# Substitutions in a minibinder against a DUF6756 family protein

The target is a DUF6756 family protein from a Pelagibius species, or possibly one domain of that protein: MNTDLLANLRATVETLPAVKELESAKAQALVDNIAQKYVRDRGCIWWWENLAVAARTIDYGDSGAFGTIVKLTGPNPVVSLIVSDDEPEPWPVFKGPLSDVLHVVGEQWFFEYLLVDETENWCIFDTHHNRLVIAGDL

The starting binder has 91 residues: MEKLTEKEILLAYRIRKNFRNLRGKGLSPEEMYEFFKEVPGLDTSDVSKEEFVKLFNKLAEDPEKMTVEEIEKLKKFAQATPKVIKLVEAR

This is the structural model for those sequences.
């Protein structure tokens, strides 16, 4: 894990009382569930290239990822932020309202991440190609 | 010439993505550099505007053809992207 990124994310999360970092066991269980449900080759750096299910791709170009994400999810659901960051597992996970989670993401220069529905019914990958990759019921 | 490690290649792609985010705000590479000069704490003295634009364009064409030195020169600019976005939005 990139220790500078993690420290910066934690510092931002400390200012957001509705956002919590999941305990390692709970984070791992969530990541395991998503991998089992959606991912063909879990060993790949970019899971969005290796999905076991049909996925939708949305090019957000100049309109930015965050506005596009909000349009997809509707107003402010609780989500889990999985910080993949081009790193192998394990990955830290932060949970909270979408608006606070996107504030956490937006305080940093771009890093690879995915958002997961509170009930694990969908996930959204933000990619370095200015595209969202969406799996599940969204 | 040193071959890039996997991590260096991934970093180069990450840097390019951040510059694409600034392009999404309507900035040319020249305009980006002018905003970078306004970021508190960012030392731009070791990379001229002309060098920045040259490296930006090289990176845009193919991140995997960058050298380690070129990637490291650009890294600090990419890291400042959130601050530049805030400066642009404040205008």
């Amino acid at each position: 894990m990139n220790t500078d990124l993690l420290a910066n994310l934690r510092a931002t999360v400390e200012t957001l009382p509705a956002v919590k970092e999941l305990e390692s066991a709970k984070a791992q269980a969530l990541v395991d569930n998503i991998a089992q449900k959606y991912v063909r080759d879990r060993g790949c750096i970019w899971w969005w290239e290796n999905l076991a299910v049909a996925a939708r791709t949305i090019d957000y170009g100049d309109s930015g990822a965050f506005g596009t994400i909000v349009k997809l999810t509707g107003p402010n659901p609780v989500v889990s932020l999985i910080v993949s960051d081009d790193e192998p597992e394990p990955w830290p996970v932060f949970k909270g309202p979408l608006s606070d989670v996107l504030h956490v993401v937006g305080e940093q220069w771009f890093f690879e991440y995915l958002l997961v529905d509170e009930t694990e019914n969908w996930c959204i990958f933000d990619t370095h190609h200015n595209r969202l990759v969406i799996a599940g019921d969204l | 010439m040193e071959k890039l490690t996997e991590k260096e290649i991934l970093l180069a792609y990450r840097i390019r993505k951040n510059f694409r985010n600034l392009r999404g705000k309507g900035l040319s590479p020249e305009e980006m550099y002018e905003f970078f000069k306004e970021v508190p704490g960012l030392d731009t003295s070791d990379v001229s505007k002309e060098e920045f634009v040259k490296l930006f364009n090289k990176l845009a064409e193919d991140p995997e053809k960058m050298t380690v030195e070129e990637i490291e020169k650009l890294k600090k600019f990419a890291q400042a992207t959130p601050k530049v976005i805030k400066l642009v939005e404040a205008r």

The site consists mostly of loops. It offers aromatic side chains (Trp46, Trp109, Phe110), an acidic stretch (Asp85 to Glu87) and a polar patch (Tyr60, His128, Asn130). Binder helix 1 runs across these features, while helix 4 lies against target Trp109.

All structures here are computed, and each effect on binding is a judgment drawn from the modelled interface, not a measurement. Each mutant is made from and compared with the reference, the best design so far.

1. Binder Lys25 to Val, in helix 1, is predicted to be beneficial. Neither side chain makes a lasting contact with the target, so the contacts do not explain the gain. This mutant becomes the reference.

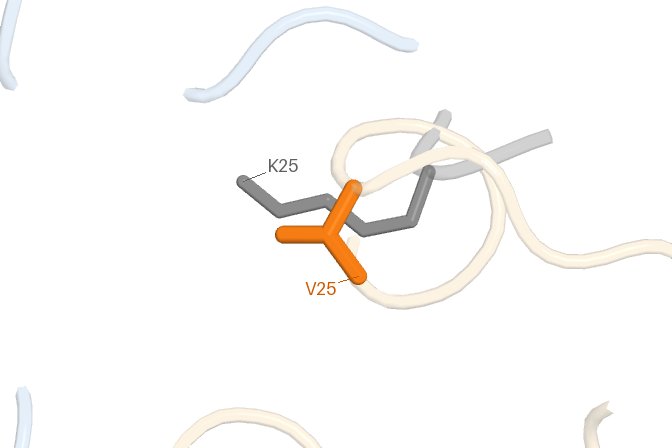
Lys25 to Val, with the old side chain gray and the new one orange; target residues, blue in other close-ups, are too distant to appear. Only one of the repeated predictions is pictured each time, with dashes for its possible hydrogen bonds; the text counts only contacts that most of the models share.

2. With binder Leu10 to Lys, predicted affinity is higher. Leucine touches target Trp46 and Asp86; lysine lies against Ile45 and Trp46, and binder Glu6, Ile9 and Tyr13 gain contacts with that pair. Lysine plausibly suits the spot by combining a hydrocarbon stem with a positive charge near the acidic stretch. Lys10 is carried forward.

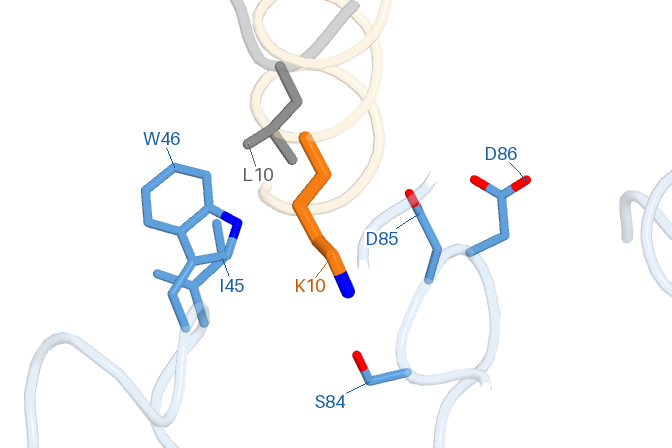
Leu10 to Lys, beside target Ile45, Trp46 and Asp86.

3. Binder Arg14 to Phe, together with Gln79 to Leu, gives much lower predicted affinity. Phenylalanine still meets target Trp109 and Phe110, but loses arginine's salt bridge to Asp85 and hydrogen bond to the Phe110 backbone. Leu79 stays on target Trp109. The polar losses are a likely cause, although this mutant cannot separate the two substitutions.

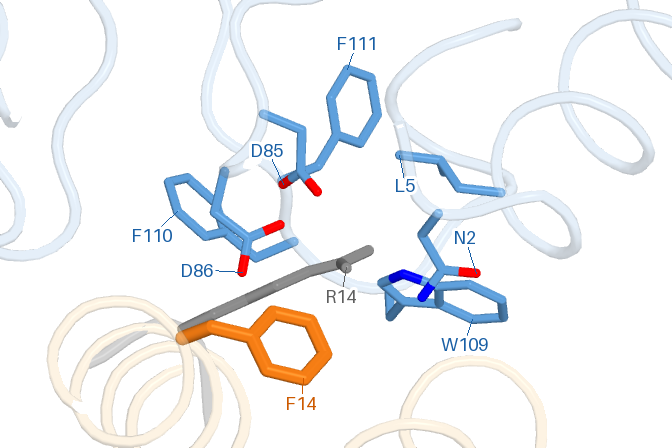
Arg14 to Phe, with target Asp85, Trp109 and Phe110.

4. Binder Asn21 to Tyr is predicted to be strongly deleterious. Asparagine only grazes target Phe110, whereas tyrosine rests against it, and binder Pro82 loses touch with target Gln108. The ring may shift the binder's seating, but the contacts leave so large a penalty unexplained.

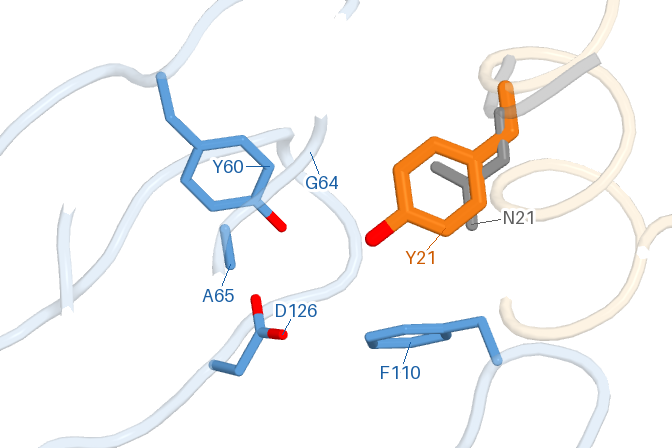
Asn21 to Tyr, near target Tyr60, Phe110 and Asp126.

5. A binder carrying Asn18 to Asp and Ala78 to Arg is predicted to bind more weakly. Asp18 keeps asparagine's contacts, and Arg78 adds a hydrogen bond to the target Phe110 backbone. Binder Arg14, however, loses its own bond to that backbone, leaves target Trp109 and pairs with Glu112. Either substitution could drive this rearrangement.

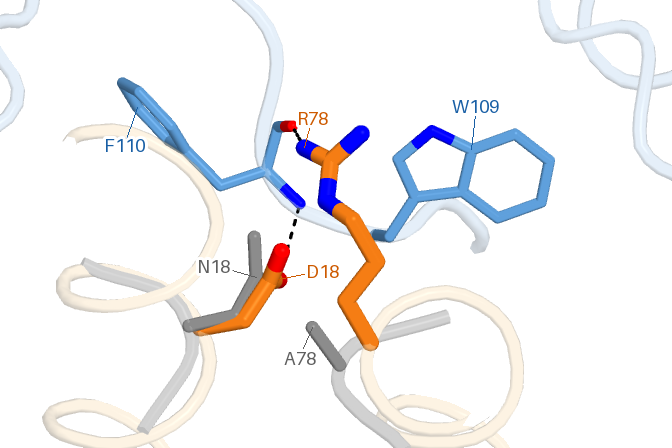
Asn18 to Asp and Ala78 to Arg, with target Trp109 and Phe110.

6. Predicted affinity is much lower for binder Lys17 to Ile combined with Gln79 to Leu. Isoleucine still touches target Phe110 and Asn130 but cannot supply lysine's hydrogen bonds to Tyr60 and Asn130. Leu79 remains against target Trp109. The polar patch probably needs a long hydrogen bond donor, though both substitutions may contribute.

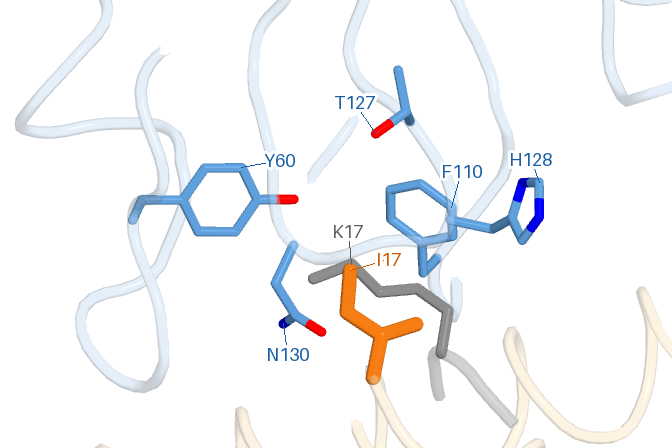
Lys17 to Ile, facing target Tyr60, Phe110 and Asn130.

7. Binder Gln79 to Leu alone is predicted to be deleterious. Leucine keeps the contact with target Trp109 and adds Met1 and Thr3, so the contacts offer no clear cause. The penalty is smaller than in mutants 3 and 6, suggesting that Phe14 and Ile17 each carry a cost of their own.

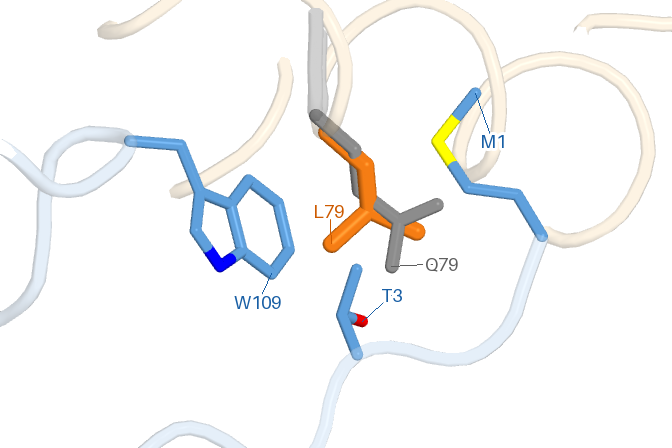
Gln79 to Leu, with target Met1, Thr3 and Trp109.

8. The binder with Arg14 to Tyr is predicted to bind far more weakly. Tyrosine lies among target Phe110, Phe111 and His128 and bonds to the Glu112 backbone, but the Asp85 salt bridge and Phe110 backbone bond disappear. A ring seems a poor replacement for a cation beside the acidic stretch.

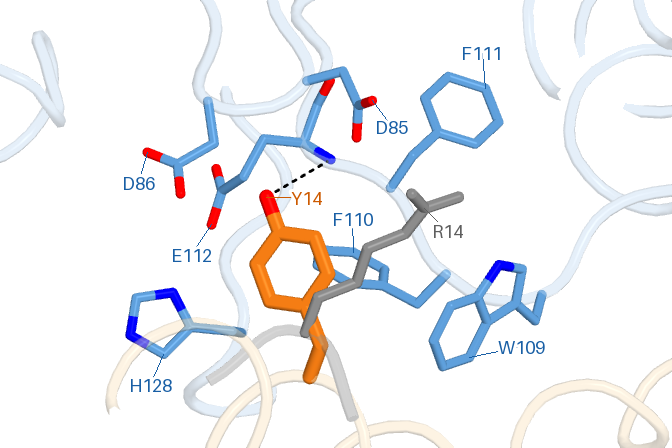
Arg14 to Tyr, among target Asp85, Phe110, Glu112 and His128.

9. Binder Tyr13 to Thr lowers predicted affinity sharply. Threonine touches the same target residues, Trp46 and His128, while binder Ile9 parts from target Ile45. A small side chain presumably covers these two rings less well than tyrosine does.

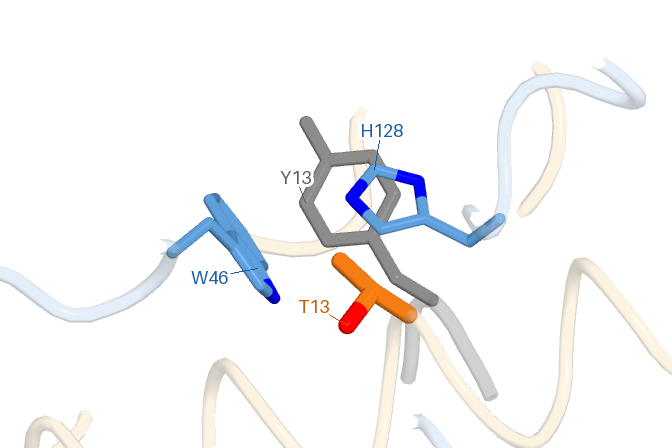
Tyr13 to Thr, beside target Trp46 and His128.

10. For binder Lys10 to Ile, predicted affinity is much lower. Isoleucine retains target Ile45 and Trp46 and adds Asp86, but binder Ile9 and Tyr13 lose their contacts with the first two, and binder Arg14 loses its bond to the target Phe110 backbone. As with the original leucine, hydrophobic packing alone appears insufficient here.

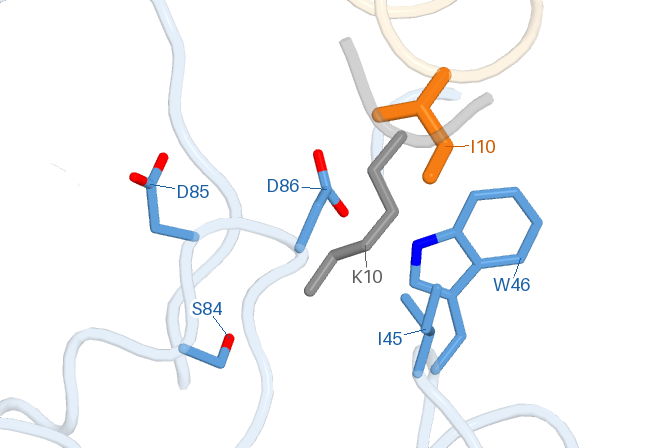
Lys10 to Ile, with target Ile45, Trp46 and Asp86.

11. Pairing binder Arg14 to Tyr with Pro82 to Glu is predicted to be strongly deleterious. In the reference, Pro82 sits against target Gln108 and Trp109; the mutant cannot be placed reliably, so its contacts are unknown. Tyr14 is already costly alone, leaving the effect of Glu82 unresolved.

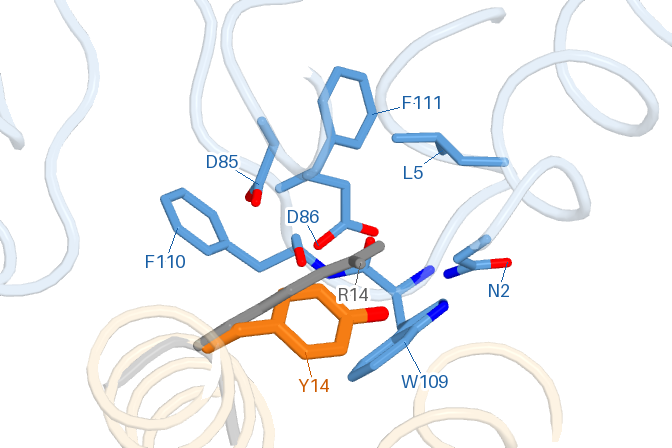
Arg14 to Tyr, laid onto the reference pose near target Asp85, Trp109 and Phe110.

12. Binder Arg14 to Phe plus Asn18 to Tyr gives far lower predicted affinity. No dependable binding geometry emerges. Both original residues hydrogen bond to the target Phe110 backbone, and replacing them with rings may remove the anchors that position helix 1.

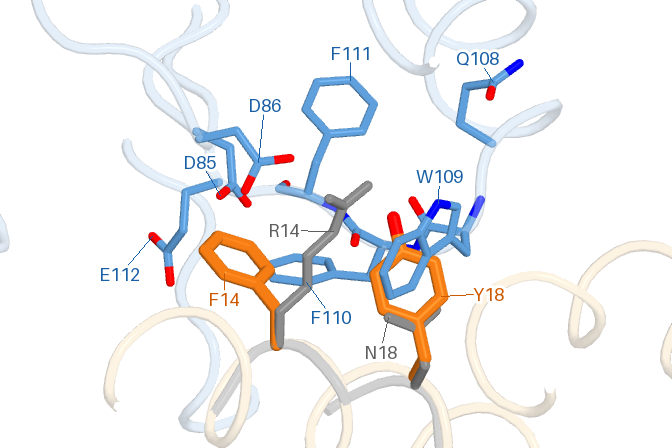
Arg14 to Phe and Asn18 to Tyr, overlaid on the reference pose with target Asp85, Trp109 and Phe110.

13. With Tyr13 to Lys, the binder is predicted to bind much more weakly. Lysine reaches target Trp46 and His128, yet binder Ile9 again leaves target Ile45. Since neither a short nor a long side chain replaces tyrosine, its ring is probably what matters.

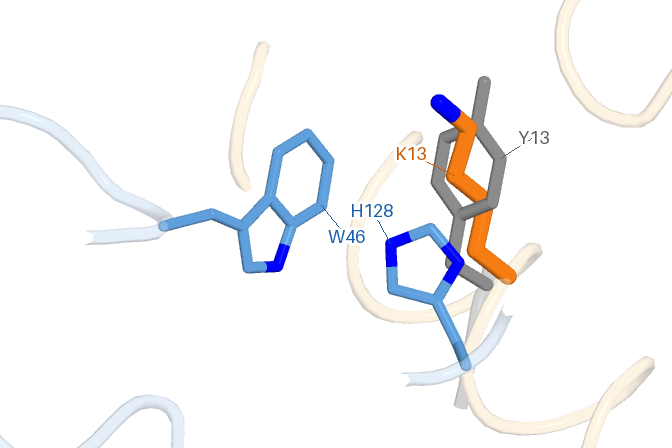
Tyr13 to Lys, beside target Trp46 and His128.

14. Binder Lys10 to Met with Arg14 to Lys is predicted to be deleterious. Met10 touches target Ile45, Trp46 and Asp86, but binder Glu6, Ile9 and Tyr13 lose the contacts that arrived with Lys10. Lys14 preserves the salt bridge to target Asp85 without the Phe110 backbone bond. Its retained charge may explain why the loss is milder than with rings at position 14.

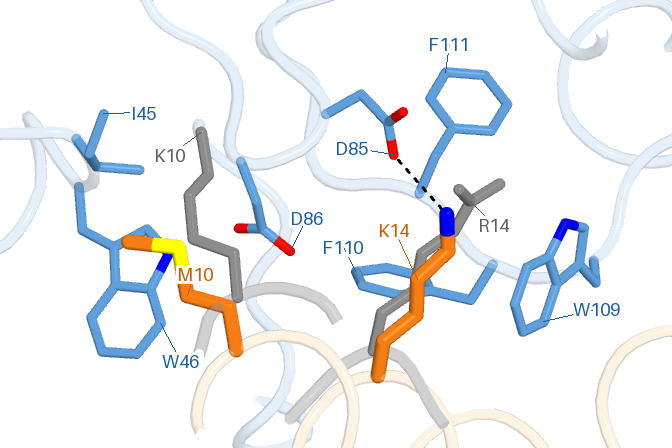
Lys10 to Met and Arg14 to Lys, with target Ile45, Trp46, Asp85 and Phe110.

15. A binder carrying Lys17 to Arg and Arg20 to Lys is predicted to bind more tightly. Arg17 keeps the hydrogen bond to target Tyr60, also leans on that residue, and trades the Asn130 bond for one to the Thr127 backbone. Lys20 gives up a bond to the target His128 backbone, and binder Arg14 moves its salt bridge from target Asp85 to Asp86. Both substitutions enter the reference.

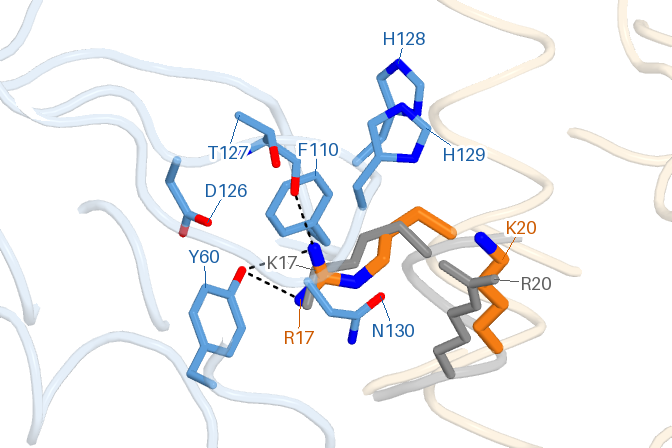
Lys17 to Arg and Arg20 to Lys, near target Tyr60, Thr127, His128 and Asn130.

16. Binder Lys20 to Arg, a reversion, is predicted to be neutral. Either residue only skims the target around His128. The preceding gain therefore appears to belong to Arg17, whose broad guanidinium group can both pack and donate hydrogen bonds. The reference keeps Lys20.

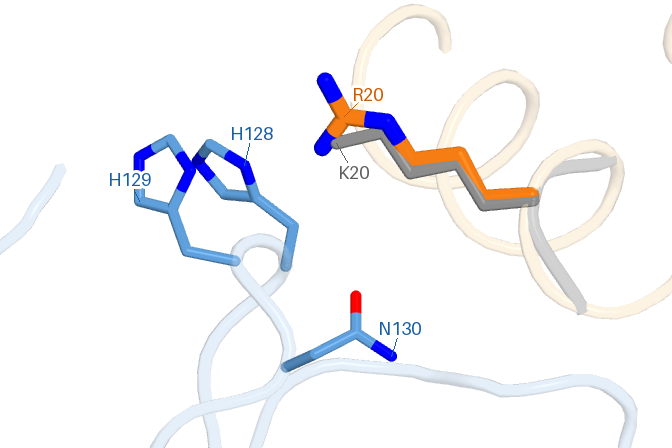
Lys20 to Arg, with target His128, His129 and Asn130.

17. With binder Arg14 to Gln and Gly24 to Asp, predicted affinity is lower. Glutamine holds the bond to the target Phe110 backbone but loses the Asp86 salt bridge, the Trp109 backbone bond and contact with Leu5 and Phe111. Asp24 merely brushes target Asn130. Position 14 is the likelier cause, though it is not isolated.

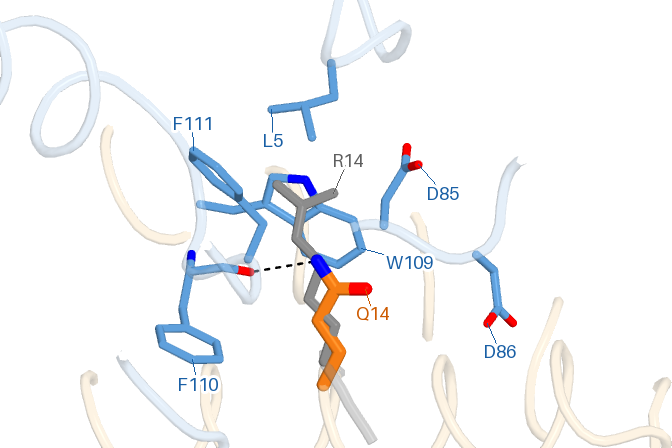
Arg14 to Gln, among target Leu5, Asp86, Trp109 and Phe110.

18. Binder Ala78 to Tyr is predicted to be deleterious. Tyrosine stays on target Trp109 and adds a bond to the Phe110 backbone, but binder Arg14 loses both its packing and its backbone bond with Trp109. Taken with mutant 5, this suggests that bulk at position 78 displaces Arg14.

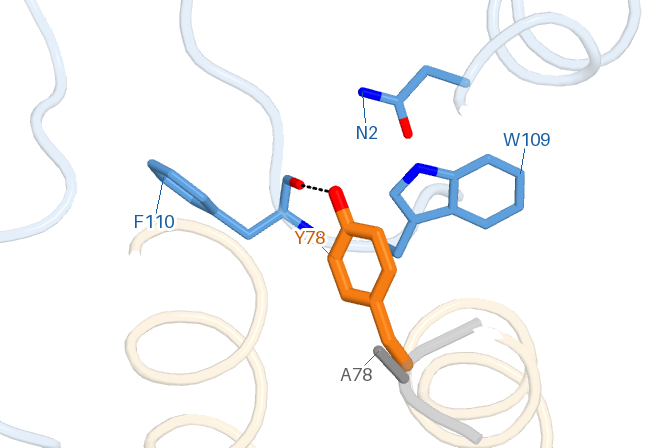
Ala78 to Tyr, beside target Asn2, Trp109 and Phe110.

The best design overall is mutant 15, which carries Leu10 to Lys, Lys17 to Arg, Arg20 to Lys and Lys25 to Val. Its predicted affinity is much higher than that of the starting binder, and its interface is modelled with confidence.

Its sequence is: MEKLTEKEIKLAYRIRRNFKNLRGVGLSPEEMYEFFKEVPGLDTSDVSKEEFVKLFNKLAEDPEKMTVEEIEKLKKFAQATPKVIKLVEAR

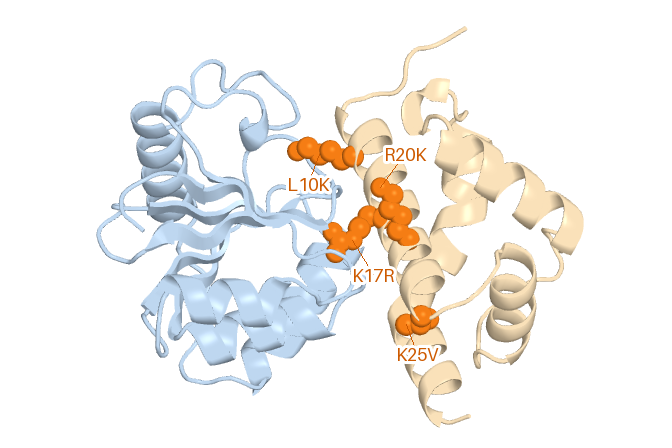
The final complex, with the target pale blue, the binder pale orange and the substituted side chains as orange spheres.

Against this target, the predictions favor a helix 1 face of long cations around an aromatic residue. Binder Lys10 spans target Ile45, Trp46 and the acidic stretch, and Tyr13 covers target Trp46 and His128. Binder Arg14 joins the acidic stretch to target Trp109 and Phe110, Arg17 engages target Tyr60 and the Thr127 backbone, and Asn18 bonds to the target Phe110 backbone. On helix 4, small Ala78 and polar Gln79 are preferred against target Trp109, alongside Pro82. Binder position 20 accepts lysine or arginine, and Val25 is favored without steady contact.

The predictions disfavor purely hydrophobic side chains at binder positions 10, 79 and probably 17, loss of the ring at 13, replacement of Arg14, and bulk at 21 or 78. An added contact seems to be worth little when it unsettles those already in place.